An arginine projecting from a helix is the most distinctive residue of this site on UPF0102 protein DealDRAFT_1984, from Bacillota. It offers both a charged tip and a long aliphatic stem, next to a strand that carries a pair of leucines. The binder was a helical miniprotein of 75 residues. All structures here were modeled, and all binding outcomes were predicted from those models rather than measured.

Target sequence: MKTLGQKGEELAVDHLRRAGYLILARNWRCERGEIDIVAKAGNILVFVEVKTRRSSRLGTPQEAVDFRKQEKLRHLAYRFINATGITAAEYRFDVAAVNAKNNTVTIIKNAF

Starting binder: DPFYEKFKKYTSDELNDIHMGYVQQFINARGDLAEYKGKGDKKKAAETEARIALLQEILAVLEQLVKEKFEEENQ

In silico complex, binder last:
């Protein structure tokens, strides 16, 4: 039995792999929160937030990540790097916008 | 390279899954090392350092193979 979030994450992972990303971790947790996907795109360490919906309305702005979440994800990325020792020449924050109704995924690179 | 020969039979998707498993082992080993060093357990720390070095070698080979197989499969 898959939740909407579990389906969305699976769709995002599949899409990222087909785009050439190397998935390093899923649902990485610390006491301060969770990072949905950690991946590498070439020499870039990418932290991916998955936003999943069943909405049929096109062009919605709900793919945006509010400022408090952005700052939390930056902090979590820092914690990931320090805890694991996994680093790269560059870091990036992407959003995987998933429409679970039609199984489409859009990667918004450098979302913040 | 014995790791290259071991893993070259897999697809890029299979290698990505295998690689992610070894990444988790690497992460766990780094946590273990910090614990053993904090406790002053020099024997366990040295064993864990050797395991980390081996895991780094495996991870490098897997990353290479994932890239090679992805390119081969998508050419």
């Amino acid at each position: 039995m898959k939740t909407l979030g579990q389906k969305g994450e699976e769709l995002a992972v599949d899409h990222l792999r087909r785009a050439g990303y190397l998935i390093l971790a899923r649902n990485w947790r610390c006491e301060r929160g969770e990072i949905d996907i950690v991946a590498k795109a070439g020499n870039i360490l990418v932290f991916v937030e998955v936003k999943t919906r069943r909405s049929s309305r096109l062009g919605t702005p709900q793919e945006a990540v509010d400022f408090r979440k952005q700052e939390k994800l930056r902090h979590l990325a820092y914690r990931f790097i320090n805890a694991t020792g996994i680093t790269a020449a560059e870091y990036r924050f992407d959003v995987a916008a998933v429409n679970a109704k039609n199984n489409t995924v859009t990667i918004i690179k450098n979302a913040f | 390279d014995p790791f290259y020969e071991k893993f070259k039979k897999y697809t890029s998707d299979e290698l990505n899954d295998i690689h992610m498993g070894y990444v988790q082992q690497f992460i766990n080993a780094r946590g273990d090392l910090a614990e053993y060093k904090g406790k002053g357990d020099k024997k366990k720390a040295a064993e864990t350092e050797a395991r980390i070095a081996l895991l780094q070698e495996i991870l490098a080979v897997l990353e290479q193979l994932v890239k090679e197989k992805f390119e081969e499969e998508n050419q």

At the start, binder helix 2 made most of the contacts. Its Asn16 and Asp17 engaged that arginine, target Arg17, while its His19, Met20 and Val23 lay along the target strand from Leu22 to Arg26. Farther along, binder Phe26, Ile27 and Arg30 met the region of target Thr84 and Ile86. From binder helix 3, Glu63 and Val66 touched target Leu22, Glu63 also formed a salt bridge with target Lys40, and Phe70 rested against target Arg18 and Gly20. A script chose the binder mutations, and each variant was built on and compared with the current lead, meaning the best design up to that point.

The first variant combined p.Asp1Ser, p.Glu71Asp and p.Asn74His, and predicted affinity rose. Position 1 lay in a loop and the others in helix 3, and none held a steady contact with the target before or after. Binder Met20 lost its packing against target Ala25, so the contacts did not explain the gain. All three mutations were carried forward.

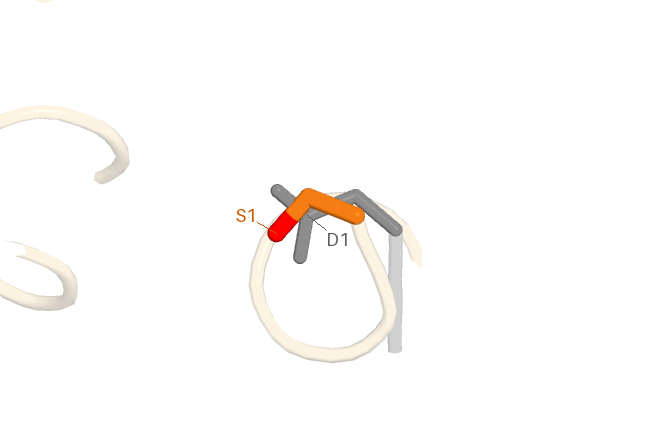
The site of p.Asp1Ser, with no target residue near enough to draw; close-ups show the old side chain in gray, the new in orange and target residues in blue. Throughout, dashed lines are the polar contacts of just the one model drawn; the text goes by what most predictions agree on, which may be fewer bonds.

With p.His19Met and p.Phe26His, both in helix 2, predicted affinity was lower. Binder Met19 still lay against target Leu22. Binder Phe26 had only grazed target Thr84 and Ile86, and histidine kept just the light touch on Thr84. The clearer loss was at binder Asn16, which gave up its hydrogen bond to target Arg17 and its packing against Arg17 and Leu22. The pair may have shifted how the helix sat, although neither mutation could be blamed individually.

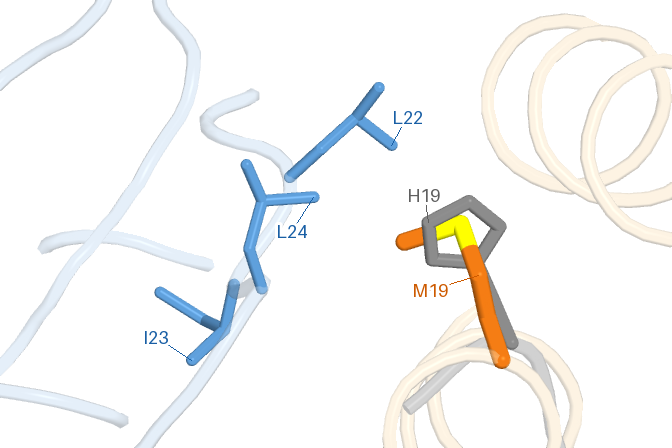
The p.His19Met mutation beside target Leu22, Ile23 and Leu24.

Next came p.Asp17Glu, p.Met20Trp and p.Glu63Lys, and predicted affinity fell sharply. The model found no reliable placement for this binder, so its new contacts were unknown. In the current lead, Asp17 and Glu63 had formed salt bridges with target Arg17 and Lys40, respectively, and Met20 had covered target Ile23, Leu24 and Arg26. Putting a lysine opposite Lys40 plausibly turned attraction into repulsion, though the bulky tryptophan or longer acid could have contributed.

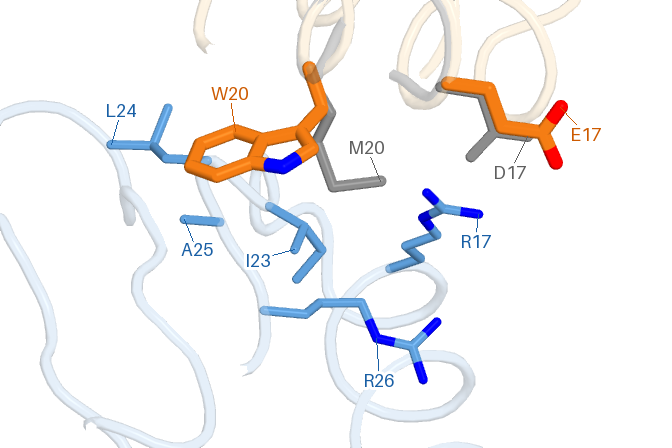
The p.Met20Trp and p.Asp17Glu mutations laid onto the earlier pose, near target Arg17 and Ile23 through Arg26.

Pairing p.Asp17Trp with p.His19Lys had a strongly negative predicted effect. Again, no dependable bound arrangement emerged. The mutations removed the acid that had paired with target Arg17 and replaced the ring against target Leu22 with a flexible, charged chain. Both made the binder more positive near an arginine-rich surface, which was one possible cause.

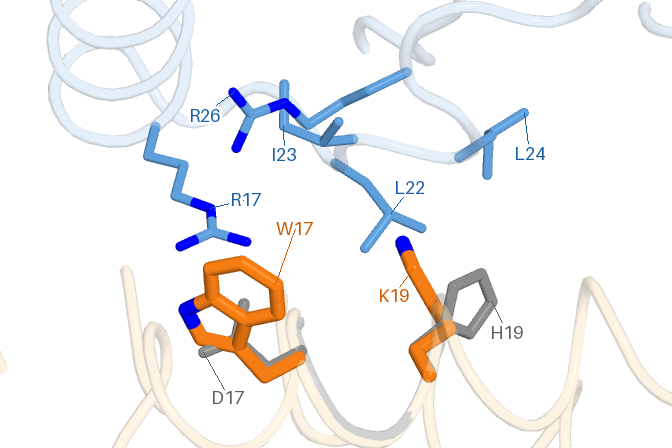
The p.Asp17Trp and p.His19Lys mutations laid onto the earlier pose, with target Arg17, Leu22, Ile23, Leu24 and Arg26.

For p.Met20Phe, p.Phe26Gln and p.Glu63Leu together, predicted affinity was much lower. The pose was too uncertain for new contacts to be read. Leucine at binder position 63 could in principle suit target Leu22, but it could not replace the salt bridge to target Lys40. That loss was a reasonable suspect, though inseparable from the helix 2 changes.

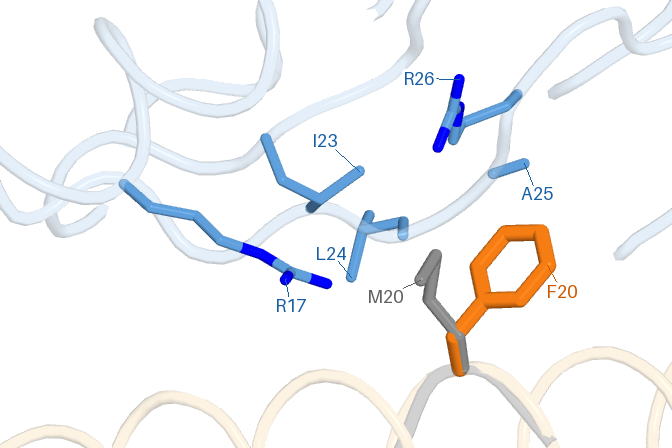
The p.Met20Phe mutation laid onto the earlier pose, beside target Arg17 and Ile23 through Arg26.

On its own, p.Asp13Leu in helix 2 made predicted affinity rise substantially. The aspartate had hardly reached target Arg17, whereas leucine packed against both Arg17 and Arg18. An acid looks like the natural partner for arginines, but their stems are nonpolar, and leucine probably took advantage of that surface. Elsewhere, binder Asn16 gained a hydrogen bond to the backbone of target Tyr21 while losing its bond to Arg17 and its packing against Ile23. Binder Phe70 picked up target Ala19, and binder Met20 let go of target Leu24. This variant became the current lead.

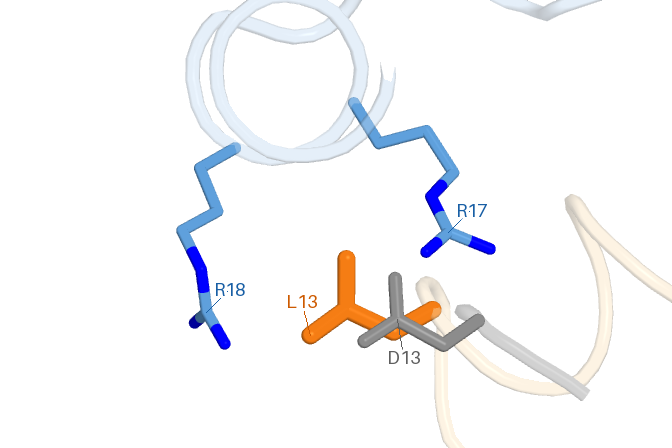
The p.Asp13Leu mutation next to target Arg17 and Arg18.

After p.Asp17Thr and p.Met20Tyr, predicted affinity was essentially unchanged. Binder Thr17 only brushed target Arg17, so the salt bridge was gone, but binder Tyr20 spread across target Ile23 through Arg26, where methionine had touched only Ile23 and Arg26. Binder Gln24 gained a hydrogen bond to the backbone of target Leu24, and binder Asn16 traded its bond to the target Ile23 backbone for one to Arg17. Better coverage of the strand may have offset the lost charge pair. Neither mutation was kept.

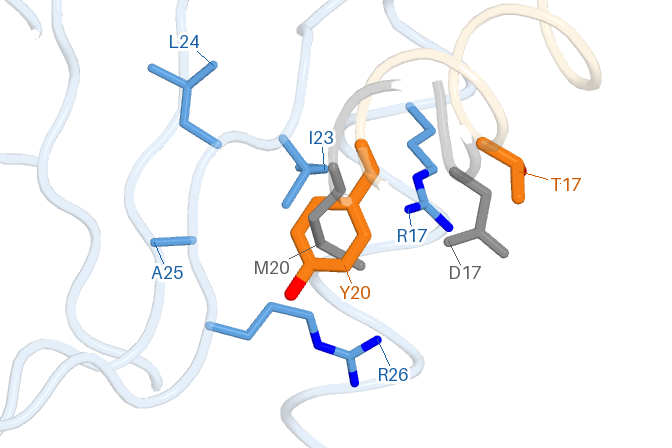
The p.Met20Tyr and p.Asp17Thr mutations with target Arg17 and Ile23 through Arg26.

The combination of p.Phe26Leu and p.Glu63Gln gave a far lower predicted affinity. Binder Leu26 lost the ring's contact with target Ile86 and merely skimmed Thr84. Binder Gln63 still touched target Leu22, but neither packed against Lys40 nor formed a salt bridge with it. Glutamine has nearly the shape of glutamate without its charge, so the result suggested that this charge mattered, with the caveat that position 26 changed too.

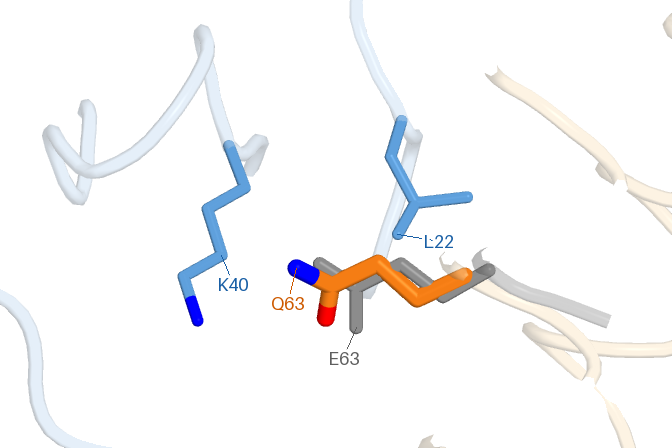
The p.Glu63Gln mutation near target Leu22 and Lys40.

When p.His19Phe was joined by p.His74Asn, predicted affinity fell steeply. Binder Phe19 kept target Leu22 and added Leu24, while restoring asparagine at binder position 74 removed only a faint contact with target Arg18. These contacts did not account for so large a drop, and the current lead stood.

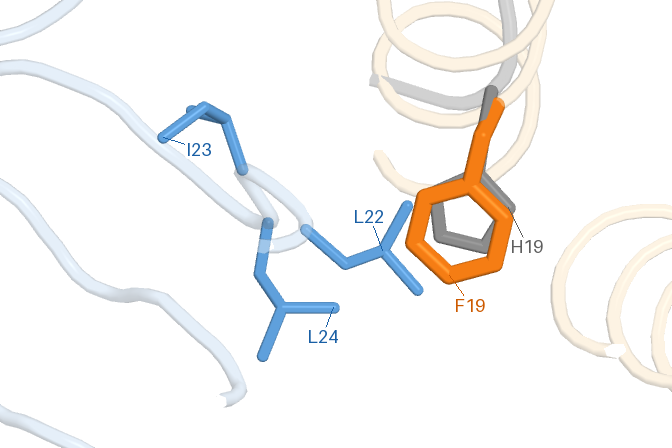
The p.His19Phe mutation alongside target Leu22, Ile23 and Leu24.

The single mutation p.Phe26Ala had a roughly neutral predicted effect and was not retained. Alanine lost the contact with target Ile86 and made no steady replacement, while binder Met20 gained target Ala25. The ring therefore appeared dispensable. By inference, p.Glu63Gln became the likelier cause of the earlier drop that it had shared with p.Phe26Leu.

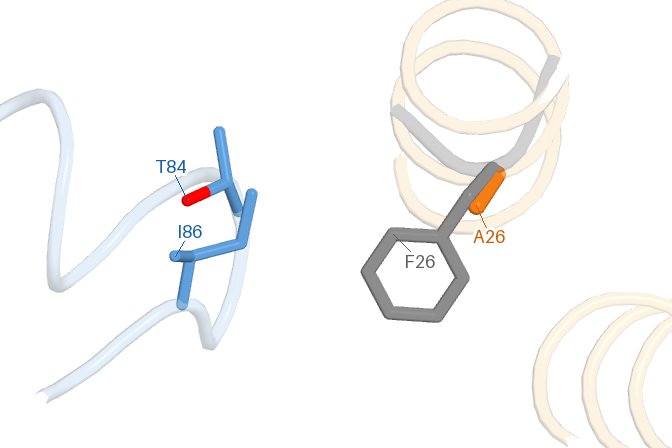
The p.Phe26Ala mutation with target Thr84 and Ile86.

Introducing p.Thr11Asn and p.Val23Phe led to higher predicted affinity. Binder position 11, in a loop, had no lasting target contact in either form. In helix 2, Val23 had reached only target Leu24, but phenylalanine also reached target Phe80 and Thr84, spanning the strand and a neighboring helix. Binder Phe26 settled against Thr84 as well. The larger ring on this mostly nonpolar patch was the likely source of the gain, though it was never tested alone. Both mutations entered the current lead.

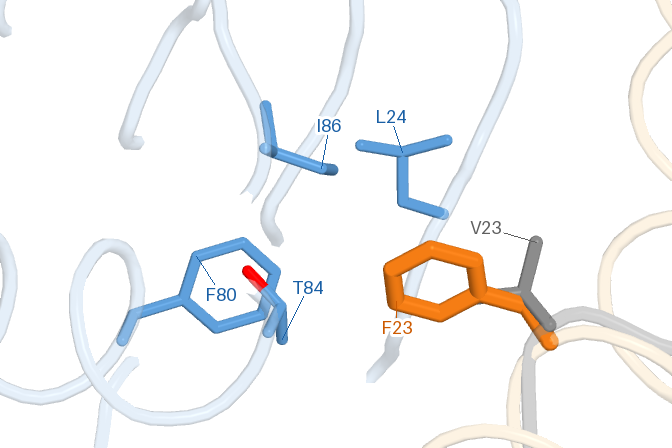
The p.Val23Phe mutation among target Leu24, Phe80, Thr84 and Ile86.

For p.Leu13Trp with p.His74Glu, the predicted effect was large and negative. Binder Trp13 lay against target Asp14 and Arg17, giving up the contact leucine had made with Arg18. Binder Glu74 likewise lost histidine's slight touch on Arg18. New packing of binder Asn16 against target Ile23 and a hydrogen bond from binder Arg30 to the target Asn82 backbone did not compensate. Tryptophan may have fitted the adjacent arginines less well, although the change at position 74 could also have mattered.

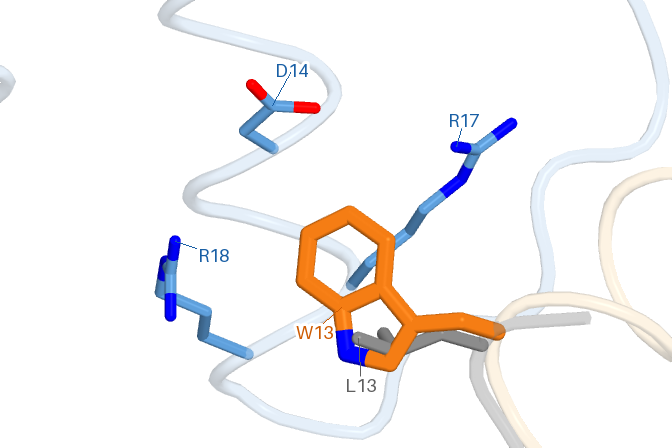
The p.Leu13Trp mutation beside target Asp14, Arg17 and Arg18.

A variant carrying p.Phe23His and p.Glu63Gln showed much lower predicted affinity. Binder His23 hydrogen bonded to the backbone of target Leu24 and touched Leu24 and Ile86, but no longer reached Phe80 or Thr84. Binder Gln63 again lacked the salt bridge to target Lys40. Binder Arg30 gained a bond to the target Asn82 backbone, and binder Phe70 lost target Arg18. The new hydrogen bonds apparently could not repay the lost charge pair and nonpolar packing.

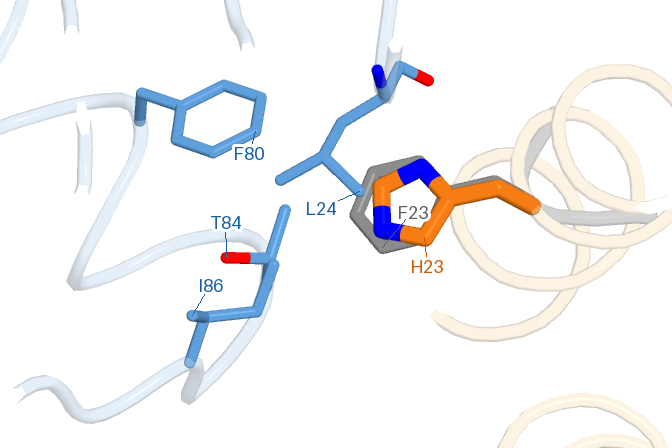
The p.Phe23His mutation with target Leu24, Phe80, Thr84 and Ile86.

With p.Phe23Tyr, p.Glu63Lys and p.Phe70Met, predicted affinity fell a long way. The binder could not be placed with confidence. The mutations added a hydroxyl to the ring that had faced target Phe80, reversed the charge opposite target Lys40, and removed the ring covering target Arg18, Ala19 and Gly20. The drop matched every other replacement of binder Glu63, so it said little about tyrosine or methionine individually.

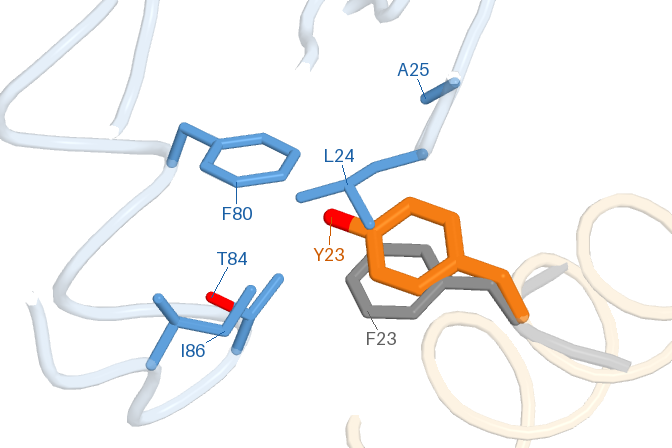
The p.Phe23Tyr mutation laid onto the earlier pose, near target Leu24, Ala25, Phe80, Thr84 and Ile86.

Together, p.Ile27Ala, p.Arg30Ser and p.Phe70Leu had a negative predicted effect. Binder Ala27 packed against target Thr84, which isoleucine had only grazed, and binder Ser30 bonded to the Thr84 backbone in place of arginine's bond to the target Ala83 backbone. Binder Leu70 kept target Gly20 but lost Arg18 and Ala19. Binder Met20 also moved from target Arg26 to Leu24, and binder Phe26 from target Thr84 to Gly85. Reduced coverage at position 70 was a plausible cause, though all three side chains had shrunk at once.

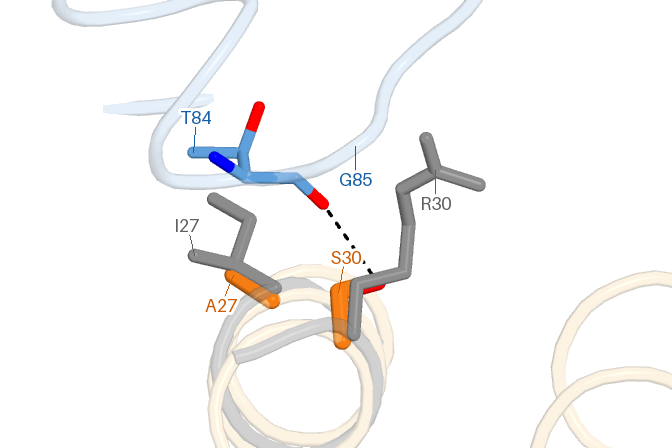
The p.Arg30Ser and p.Ile27Ala mutations near target Thr84 and Gly85, with the old binder laid onto the new pose.

Tested alone, p.Arg30Met left predicted affinity about level. Methionine lost the hydrogen bond to the backbone of target Ala83 and made only glancing contact with Ala83 and Thr84. That bond seemed to contribute little, perhaps because water competes well for polar groups at an interface edge. The mutation was not adopted.

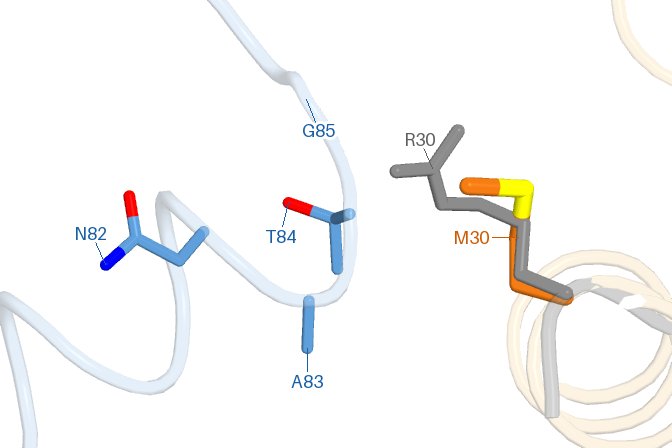
The p.Arg30Met mutation beside target Asn82, Ala83, Thr84 and Gly85.

The best design overall carried p.Asp1Ser, p.Thr11Asn, p.Asp13Leu, p.Val23Phe, p.Glu71Asp and p.Asn74His. Its predicted affinity was much higher than that of the starting binder, and its interface was modeled with confidence.

Final binder: SPFYEKFKKYNSLELNDIHMGYFQQFINARGDLAEYKGKGDKKKAAETEARIALLQEILAVLEQLVKEKFDEEHQ

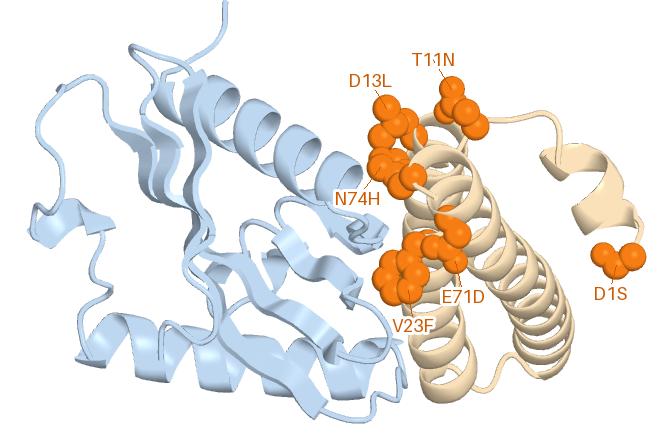
The whole final complex, with the target in pale blue, the binder in pale orange and side chains that differ from the start as orange spheres.

For this target, the predictions favored nonpolar packing along binder helix 2 together with an acid on helix 3. The clearest single gain came from leucine at binder position 13, against target Arg17 and Arg18. Phenylalanine at binder position 23 appeared to suit target Leu24, Phe80 and Thr84. Binder Glu63, facing target Lys40, and binder His19, against target Leu22, were worth keeping: every variant that replaced either had lower predicted affinity, although each carried other mutations. Binder Phe70 seemed to need its broad ring to cover target Arg18 through Gly20. Binder Asn16, bonded to the backbone of target Tyr21 and Ile23, and binder Val66, against target Leu22, were part of the interface but were never varied.

The predictions left more freedom at binder positions 26 and 30, which accepted alanine and methionine, respectively, and the salt bridge from binder Asp17 could be given up when Thr17 came with Tyr20. They argued most consistently against neutralizing or reversing the charge at binder position 63, and more tentatively against tryptophan at 13, a polar ring at 23 or a smaller side chain at 70.